Substitutions in a minibinder against a Photorhabdus DUF4123 protein

The target is a DUF4123 domain-containing protein from Photorhabdus, or possibly one domain of it.

Target sequence: MTEIETQINYDFSPDMINQQKVCLLTDLNTVFNQHNGQGLLMVDTAVFLDRRQEEWFPKAVLNHQPAAIPTQINHPRYASRYSPWLIPLDINRSEDAELLVLSVTQALQEADPAELITGRGRMVCGWLFSTSPVPVIAQHISMTAVQKLSSVQEIMLRFYDPAVNNAIWPILDSWQRSRLLGPLTDWLSG

Starting binder: MLYVRVYEFDDFVIIEFENDEGKPVFLMFPLDKPTVWLLSKEEAEEILEEFPPKSDTYRFEFQ

A model of the two together, with the target as the first chain:
């Protein structure tokens, strides 16, 4: 089982951004090929909806007309329409390979410290791989995002946000990491 | 093992835990927006001193 590879400390000069993009794409292509060219792009729908009118990446996703499968996070203070989407990609298809590249570009831009201080959130949550059907993965994400603290208290943990994942992943034990991944064999993020 | 202290407010929740260097990390989750803020220790202490909330320590089980 490949552990979640959370966000690396990126140098955001133009030359280093290009190098980081090549490195991340190389890693992603390796894992996609291990899964017959197939994987899932995960998009934070709440951030996506807030930005779709003015930003290039939401327009690119919509123009791609993906067969997006929504997750269904069930928390009383979290609108279900904000649950992340899973977008199946097959990189043997040129349009999907192009969207993969665009998603890497977006993910690296969102990791820029100047962007992080705006509090606008990260639209690209990462790339997921599994031998399980997509609805099983969607259900896993939906259930894992809601953490029960007591019989009467639940919180929404946005564990799929790369900023959150980077903060918590290093302190999880092997049991917690296994449960967080569930049916996933690989989870890469920018 | 991830153990957190949870501070619940009217408009947001703060969770606190120790990173692998033993330093506190504070994440704030606004209840009306799907965003997260990484608070400095100083920012979190200012909030917690002004509005001392109920808190408890929990273990996330991811189920």
């Amino acid at each position: 089982m490949t552990e979640i590879e959370t966000q690396i400390n990126y140098d955001f000069s133009p030359d280093m951004i290009n190098q980081q993009k090549v490195c991340l794409l190389t890693d992603l292509n390796t894992v996609f090929n291990q899964h017959n060219g197939q994987g899932l792009l995960m998009v934070d729908t709440a951030v996506f909806l807030d930005r779709r009118q003015e930003e290039w990446f939401p327009k690119a996703v919509l123009n791609h007309q993906p067969a997006a499968i929504p997750t269904q996070i069930n928390h009383p203070r979290y609108a279900s329409r904000y649950s992340p989407w899973l977008i199946p990609l097959d990189i043997n298809r040129s349009e999907d390979a192009e969207l993969l590249v665009l998603s890497v570009t977006q993910a690296l831009q969102e990791a820029d410290p100047a962007e992080l201080i705006t509090g606008r959130g990260r639209m690209v949550c990462g790339w997921l791989f599994s031998t399980s059907p997509v609805p099983v993965i969607a259900q896993h994400i939906s259930m894992t995002a809601v953490q029960k603290l007591s019989s009467v208290q639940e919180i929404m943990l946005r564990f799929y946000d790369p900023a959150v994942n980077n903060a918590i992943w290093p302190i999880l034990d092997s049991w917690q990491r296994s449960r967080l991944l569930g049916p996933l064999t690989d989870w890469l993020s920018g | 093992m991830l153990y957190v202290r949870v501070y619940e407010f009217d408009d947001f929740v703060i969770i606190e835990f120790e990173n692998d260097e033993g330093k506190p990390v504070f994440l704030m989750f606004p209840l009306d927006k799907p965003t997260v803020w990484l608070l400095s220790k100083e920012e979190a202490e200012e909030i917690l001193e002004e509005f001392p909330p109920k808190s408890d320590t929990y273990r996330f089980e991811f189920q």

All structures and outcomes here are computed predictions, and none has been confirmed by experiment.

1. The first design changes the binder's phenylalanine 12 to arginine, phenylalanine 29 to threonine and glutamine 63 to asparagine. Phe12 has no stable partner, Phe29 rests on the target's Leu157 and Val164, and Gln63 on its Arg179. Once these substitutions are in the sequence, predicted affinity is far higher, and this becomes the running best. The binder shifts, and Asn63 hydrogen-bonds to the target backbone at Val146 and Lys148, while its own backbone bonds to target Gln147 and Arg179. Arg12 and Thr29 make no lasting contact. The shorter amide may fit the backbone better, though its share of the gain is unknown.

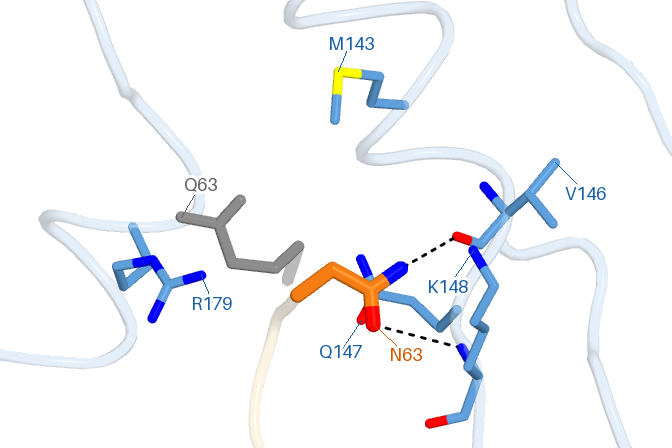
Glutamine 63 to asparagine, old side chain gray and new orange, with target Met143, Val146, Gln147, Lys148 and Arg179 in blue. The close-ups each come from a single predicted structure, whose polar contacts are dashed; some don't hold up in repeat predictions, and the text doesn't count them.

2. Next come leucine 31 to phenylalanine, aspartate 56 to lysine and arginine 59 to threonine. Only Leu31, in a loop, engages the target, at Arg77. Set against the running best, this variant's predicted binding is inferior. Phe31 adds target Tyr78, but binder Val4 and Phe17 lose target Leu149 and Leu157. Accommodating the ring may cost packing elsewhere.

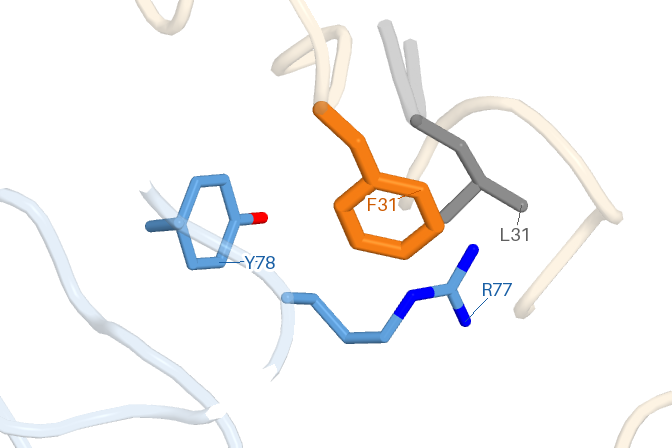
Leucine 31 to phenylalanine, with target Arg77 and Tyr78.

3. This design takes isoleucine 15 to tyrosine and tyrosine 58 to aspartate. Ile15 meets target Ile155 from the second strand, and Tyr58 lies against target Leu149, Ser150 and Gln153. For this binder, the pair greatly hinders predicted binding. The complex cannot be modelled reliably, so there are no contacts to explain why.

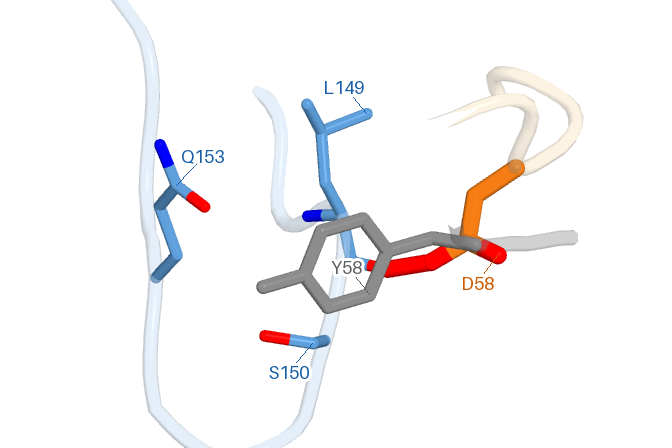
Tyrosine 58 to aspartate, with target Leu149, Ser150 and Gln153.

4. Here lysine 23 goes to glutamate, leucine 31 to phenylalanine and phenylalanine 62 to isoleucine. Lys23 grazes target Ile171, Leu31 meets target Arg77, and Phe62 sits among target Gln147, Leu157, Leu172, Gln176, Arg179 and Leu180. With these in place, expected affinity is lower. Phe31 again adds target Tyr78, while Ile62 keeps only target Gln147. In this combination, the tail seems to give up more packing than the loop gains.

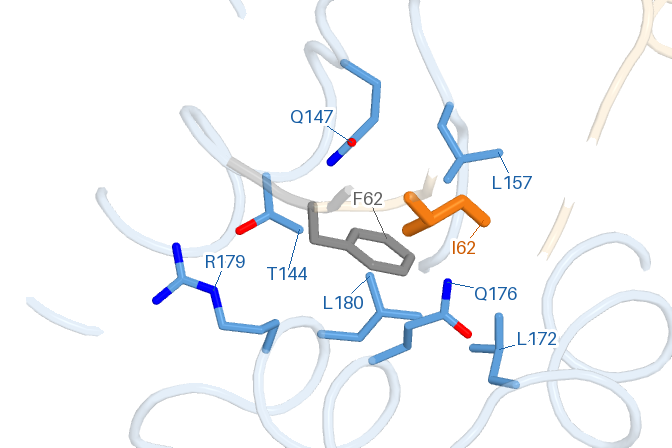
Phenylalanine 62 to isoleucine, with target Gln147, Leu157, Leu172, Gln176, Arg179 and Leu180.

5. Proline 30 to lysine is paired with tyrosine 58 to aspartate. Pro30 has no regular partner, whereas Tyr58 covers target Leu149, Ser150 and Gln153. Compared with the running best, modelled binding is far inferior. The binder moves, Asp58 retains only target Leu149, and Lys30 finds nothing to hold. The new seating may be the trouble, and either substitution could cause it.

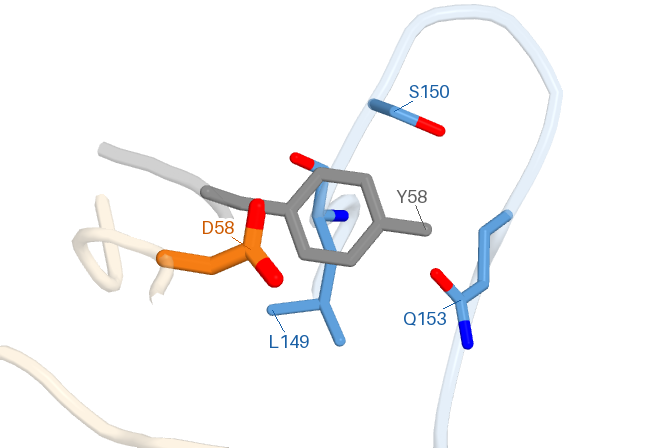
Tyrosine 58 to aspartate beside target Leu149, Ser150 and Gln153.

6. The substitutions are valine 6 to methionine, leucine 27 to glycine and phenylalanine 62 to tyrosine. Val6 skims target Leu149, Gln153 and Ile155, Leu27 contacts target Val164, and Phe62 occupies the site around target Leu172 and Leu180. Together they are predicted to hinder binding severely. No dependable placement emerges. Glycine could loosen the third strand, and a hydroxyl may be awkward among leucines, but both ideas are conjecture.

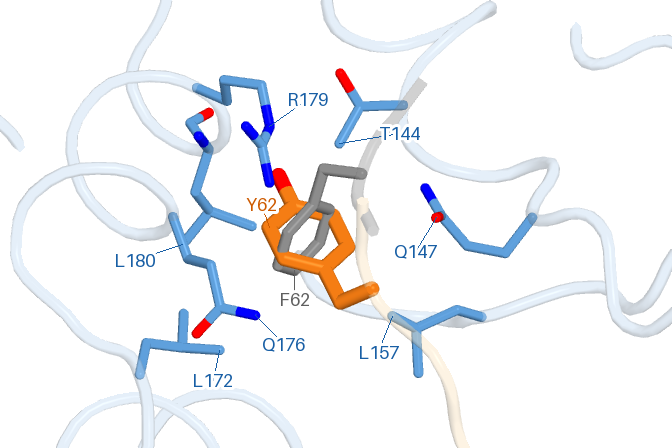
Phenylalanine 62 to tyrosine, with target Gln147, Leu157, Leu172, Gln176, Arg179 and Leu180.

7. Now valine 25 goes to phenylalanine, leucine 31 to arginine and asparagine 63 to alanine. Val25 touches target Ala167 and Ile171, Leu31 touches target Arg77, and Asn63 bonds to the target backbone. Once all are present, computed affinity is far lower. The arrangement is too uncertain to read, although alanine cannot make the amide's hydrogen bonds and Arg31 might repel target Arg77.

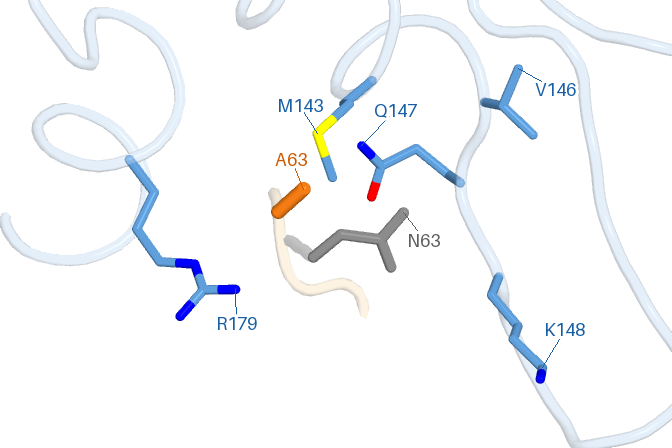
Asparagine 63 to alanine, with target Val146, Gln147, Lys148 and Arg179.

8. This design combines valine 36 to aspartate with asparagine 63 to tryptophan. Val36 leans on target Arg158, and Asn63 holds the backbone of target Val146 and Lys148. Beside the running best, its predicted binding proves far inferior. Asp36 forms a salt bridge with target Arg158 but also approaches target Asp161, and Trp63 merely rests on target Lys148. Like-charge repulsion and lost hydrogen bonds plausibly outweigh the bridge.

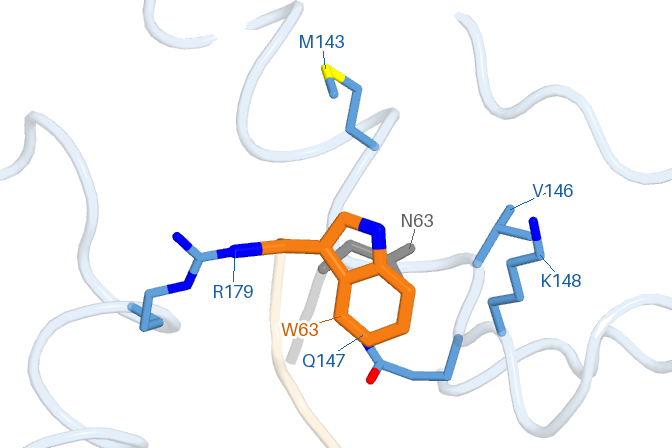
Asparagine 63 to tryptophan, with target Val146, Gln147, Lys148 and Arg179.

9. Next are leucine 27 to phenylalanine, leucine 38 to glutamine and tyrosine 58 to tryptophan. Leu27 meets target Val164, Leu38 target Ala163 and Ala167, and Tyr58 the patch around target Leu149. For this binder, the set hinders modelled binding. The binder repositions, Phe27 takes over the alanines as Gln38 lets go, and Trp58 contacts target Leu149 and Ile155, which binder Val4 and Ile15 release. The larger rings appear mainly to replace existing packing.

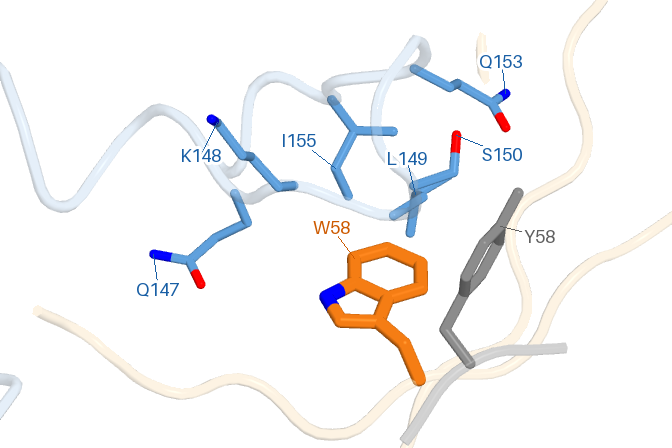
Tyrosine 58 to tryptophan, with target Leu149, Ser150, Gln153 and Ile155.

10. Here valine 6 goes to tyrosine, threonine 35 to methionine and phenylalanine 60 to threonine. Val6 brushes target Leu149, Gln153 and Ile155, Thr35 brushes target Val47 and Arg158, and Phe60 presses on target Gln147 and Leu149. With these in the sequence, predicted affinity is much lower. Tyr6 firms up the valine's contacts, Met35 reaches target Gly119 and Arg120, and Thr60 hydrogen-bonds to target Gln176. Those gains may not repay the missing ring, or binder Asn19's lost bond to the backbone of target Ile171.

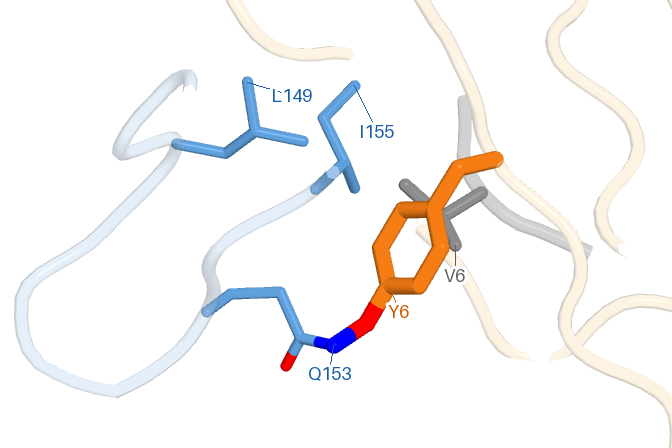
Valine 6 to tyrosine, with target Leu149, Gln153 and Ile155.

11. This design changes phenylalanine 17 to glutamate, leucine 38 to arginine and phenylalanine 60 to glutamine. Phe17 contacts target Leu157, Leu38 target Ala163 and Ala167, and Phe60 target Gln147 and Leu149. Weighed against the running best, its computed binding is far inferior. There is no trustworthy complex to inspect, but putting charged or polar groups against largely nonpolar surface is probably costly.

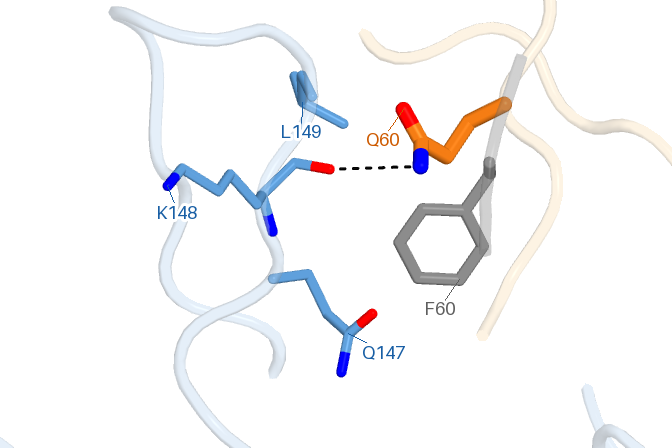
Phenylalanine 60 to glutamine, with target Gln147, Lys148 and Leu149.

12. Valine 13 to glutamate comes with tyrosine 58 to aspartate and phenylalanine 62 to isoleucine. Val13 just reaches target Arg77, Tyr58 lies over target Leu149, and Phe62 sits among target Leu157, Leu172 and Leu180. The combination helps predicted binding and becomes the running best. Glu13 forms a salt bridge with target Arg77, Asp58 disengages, and Ile62 settles against target Gln176, Arg179 and Leu180. The charge pair is a likely contributor, though it is not tested alone. Asp58 and Ile62 both appear in earlier losing designs, so their effects may depend on their company.

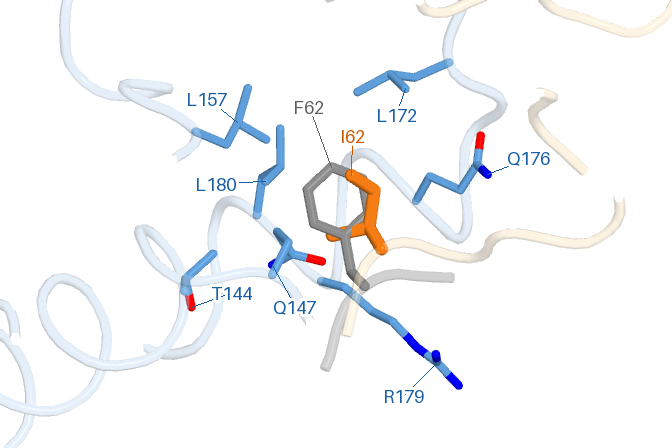
Phenylalanine 62 to isoleucine beside target Gln147, Leu157, Leu172, Gln176, Arg179 and Leu180.

13. Next, lysine 23 goes to serine and threonine 57 to isoleucine. The old residues only graze target Ile171 and Leu149, respectively. Once both are in, expected affinity is essentially unchanged, and the running best stands. The new side chains are just as peripheral, which probably explains the indifference.

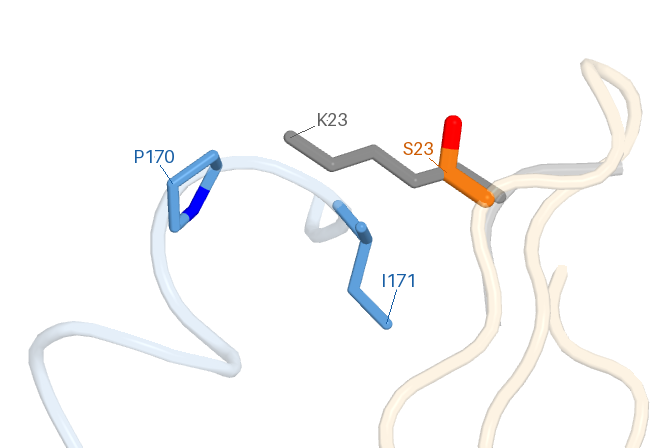
Lysine 23 to serine, with target Pro170 and Ile171.

14. This design changes lysine 33 to proline and aspartate 56 to lysine. Neither old residue holds the target consistently. Set against the running best, its predicted binding is superior, and it is carried forward. Pro33 lies against target Tyr82, while Lys56 stays free. The binder shifts: its Met1 bonds backbone to backbone with target Ile171 and its Leu2 gains target Ile168, although its Glu13 loses the salt bridge. Proline may stiffen the loop in a useful shape, but an indirect contribution from Lys56 is possible.

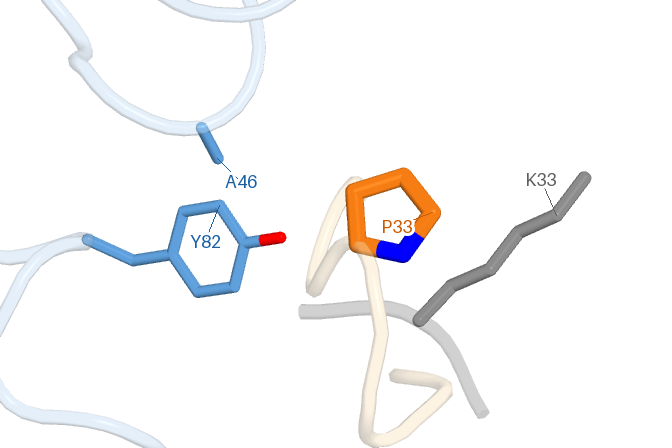
Lysine 33 to proline, with target Ala46 and Tyr82.

15. Now come isoleucine 15 to tyrosine, leucine 31 to phenylalanine and lysine 41 to arginine. Ile15 contacts target Leu157, Leu31 target Arg77 and Tyr78, and the helical Lys41 has no settled partner. For this binder, they strongly hinder predicted binding. Phe31 keeps the leucine's partners and Arg41 adds none. Tyr15 meets target Ile155 and bonds to the backbone of target Met156, while binder Glu13 loses its packing against target Tyr78 and Met156. The bulkier rings may displace their neighbours.

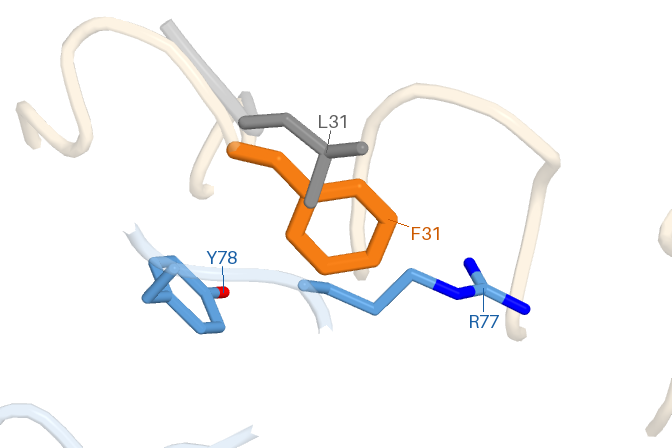
Leucine 31 to phenylalanine beside target Arg77 and Tyr78.

16. Here phenylalanine 17 goes to isoleucine, leucine 31 to phenylalanine and valine 36 to threonine. Phe17 spans target Ala167, Ile168 and Ile171, Leu31 target Arg77 and Tyr78, and Val36 target Arg158, Asp161 and Val164. With these present, modelled affinity is lower. Ile17 keeps only target Ile171, Phe31 gains nothing, and Thr36 hydrogen-bonds to target Arg158. Binder Met1 and Leu2 lose backbone bonds, suggesting a looser hold on the target's helices.

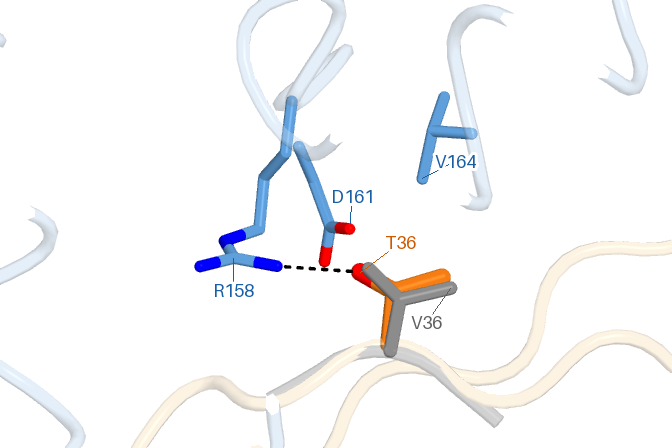
Valine 36 to threonine, with target Arg158, Asp161 and Val164.

The overall best is design 14, which accumulates the substitutions of designs 1, 12 and 14. Its interface is modelled with confidence, and it is predicted to bind far better than the start.

Final binder: MLYVRVYEFDDREIIEFENDEGKPVFLMTPLDPPTVWLLSKEEAEEILEEFPPKSKTDRFEIN

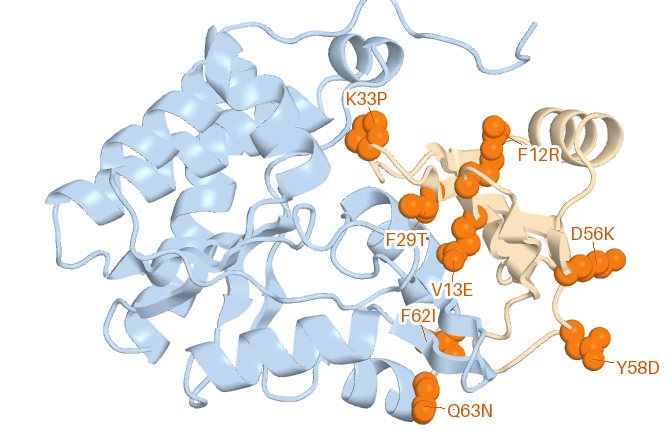
The final complex, with the target pale blue, the binder pale orange and side chains that differ from the start as orange spheres.

The predictions favor a binder that covers the target's nonpolar surface with hydrophobic side chains. Binder Leu2 and Phe17 cover target Ile168 and Ile171, binder Leu27 and Val36 cover target Val164, and binder Val6, Ile15 and Phe60 meet target Ile155, Leu157 and Leu149, respectively. Binder Leu31, Pro33 and Pro34 present a compact nonpolar loop to target Tyr78 and Tyr82.

Around this core, they favor acidic groups near the target's arginines. In the best design, binder Glu8 pairs with target Arg77 and binder Glu61 with target Arg179, while binder Glu13 bonds to the backbone of target Met156. A small amide is favored at binder position 63, although only its backbone bond to target Gln147 persists. Binder positions 58 and 62 can do without aromatic rings in a suitable background.

They disfavor polar replacements at binder positions 17, 38 and 60, an acid at 36 beside target Asp161, tyrosine at 15 and phenylalanine at 31. Each of these is seen only alongside other substitutions, so they are best read as tendencies. A new local contact often comes with losses elsewhere, and the predictions favor it only when the interface as a whole benefits.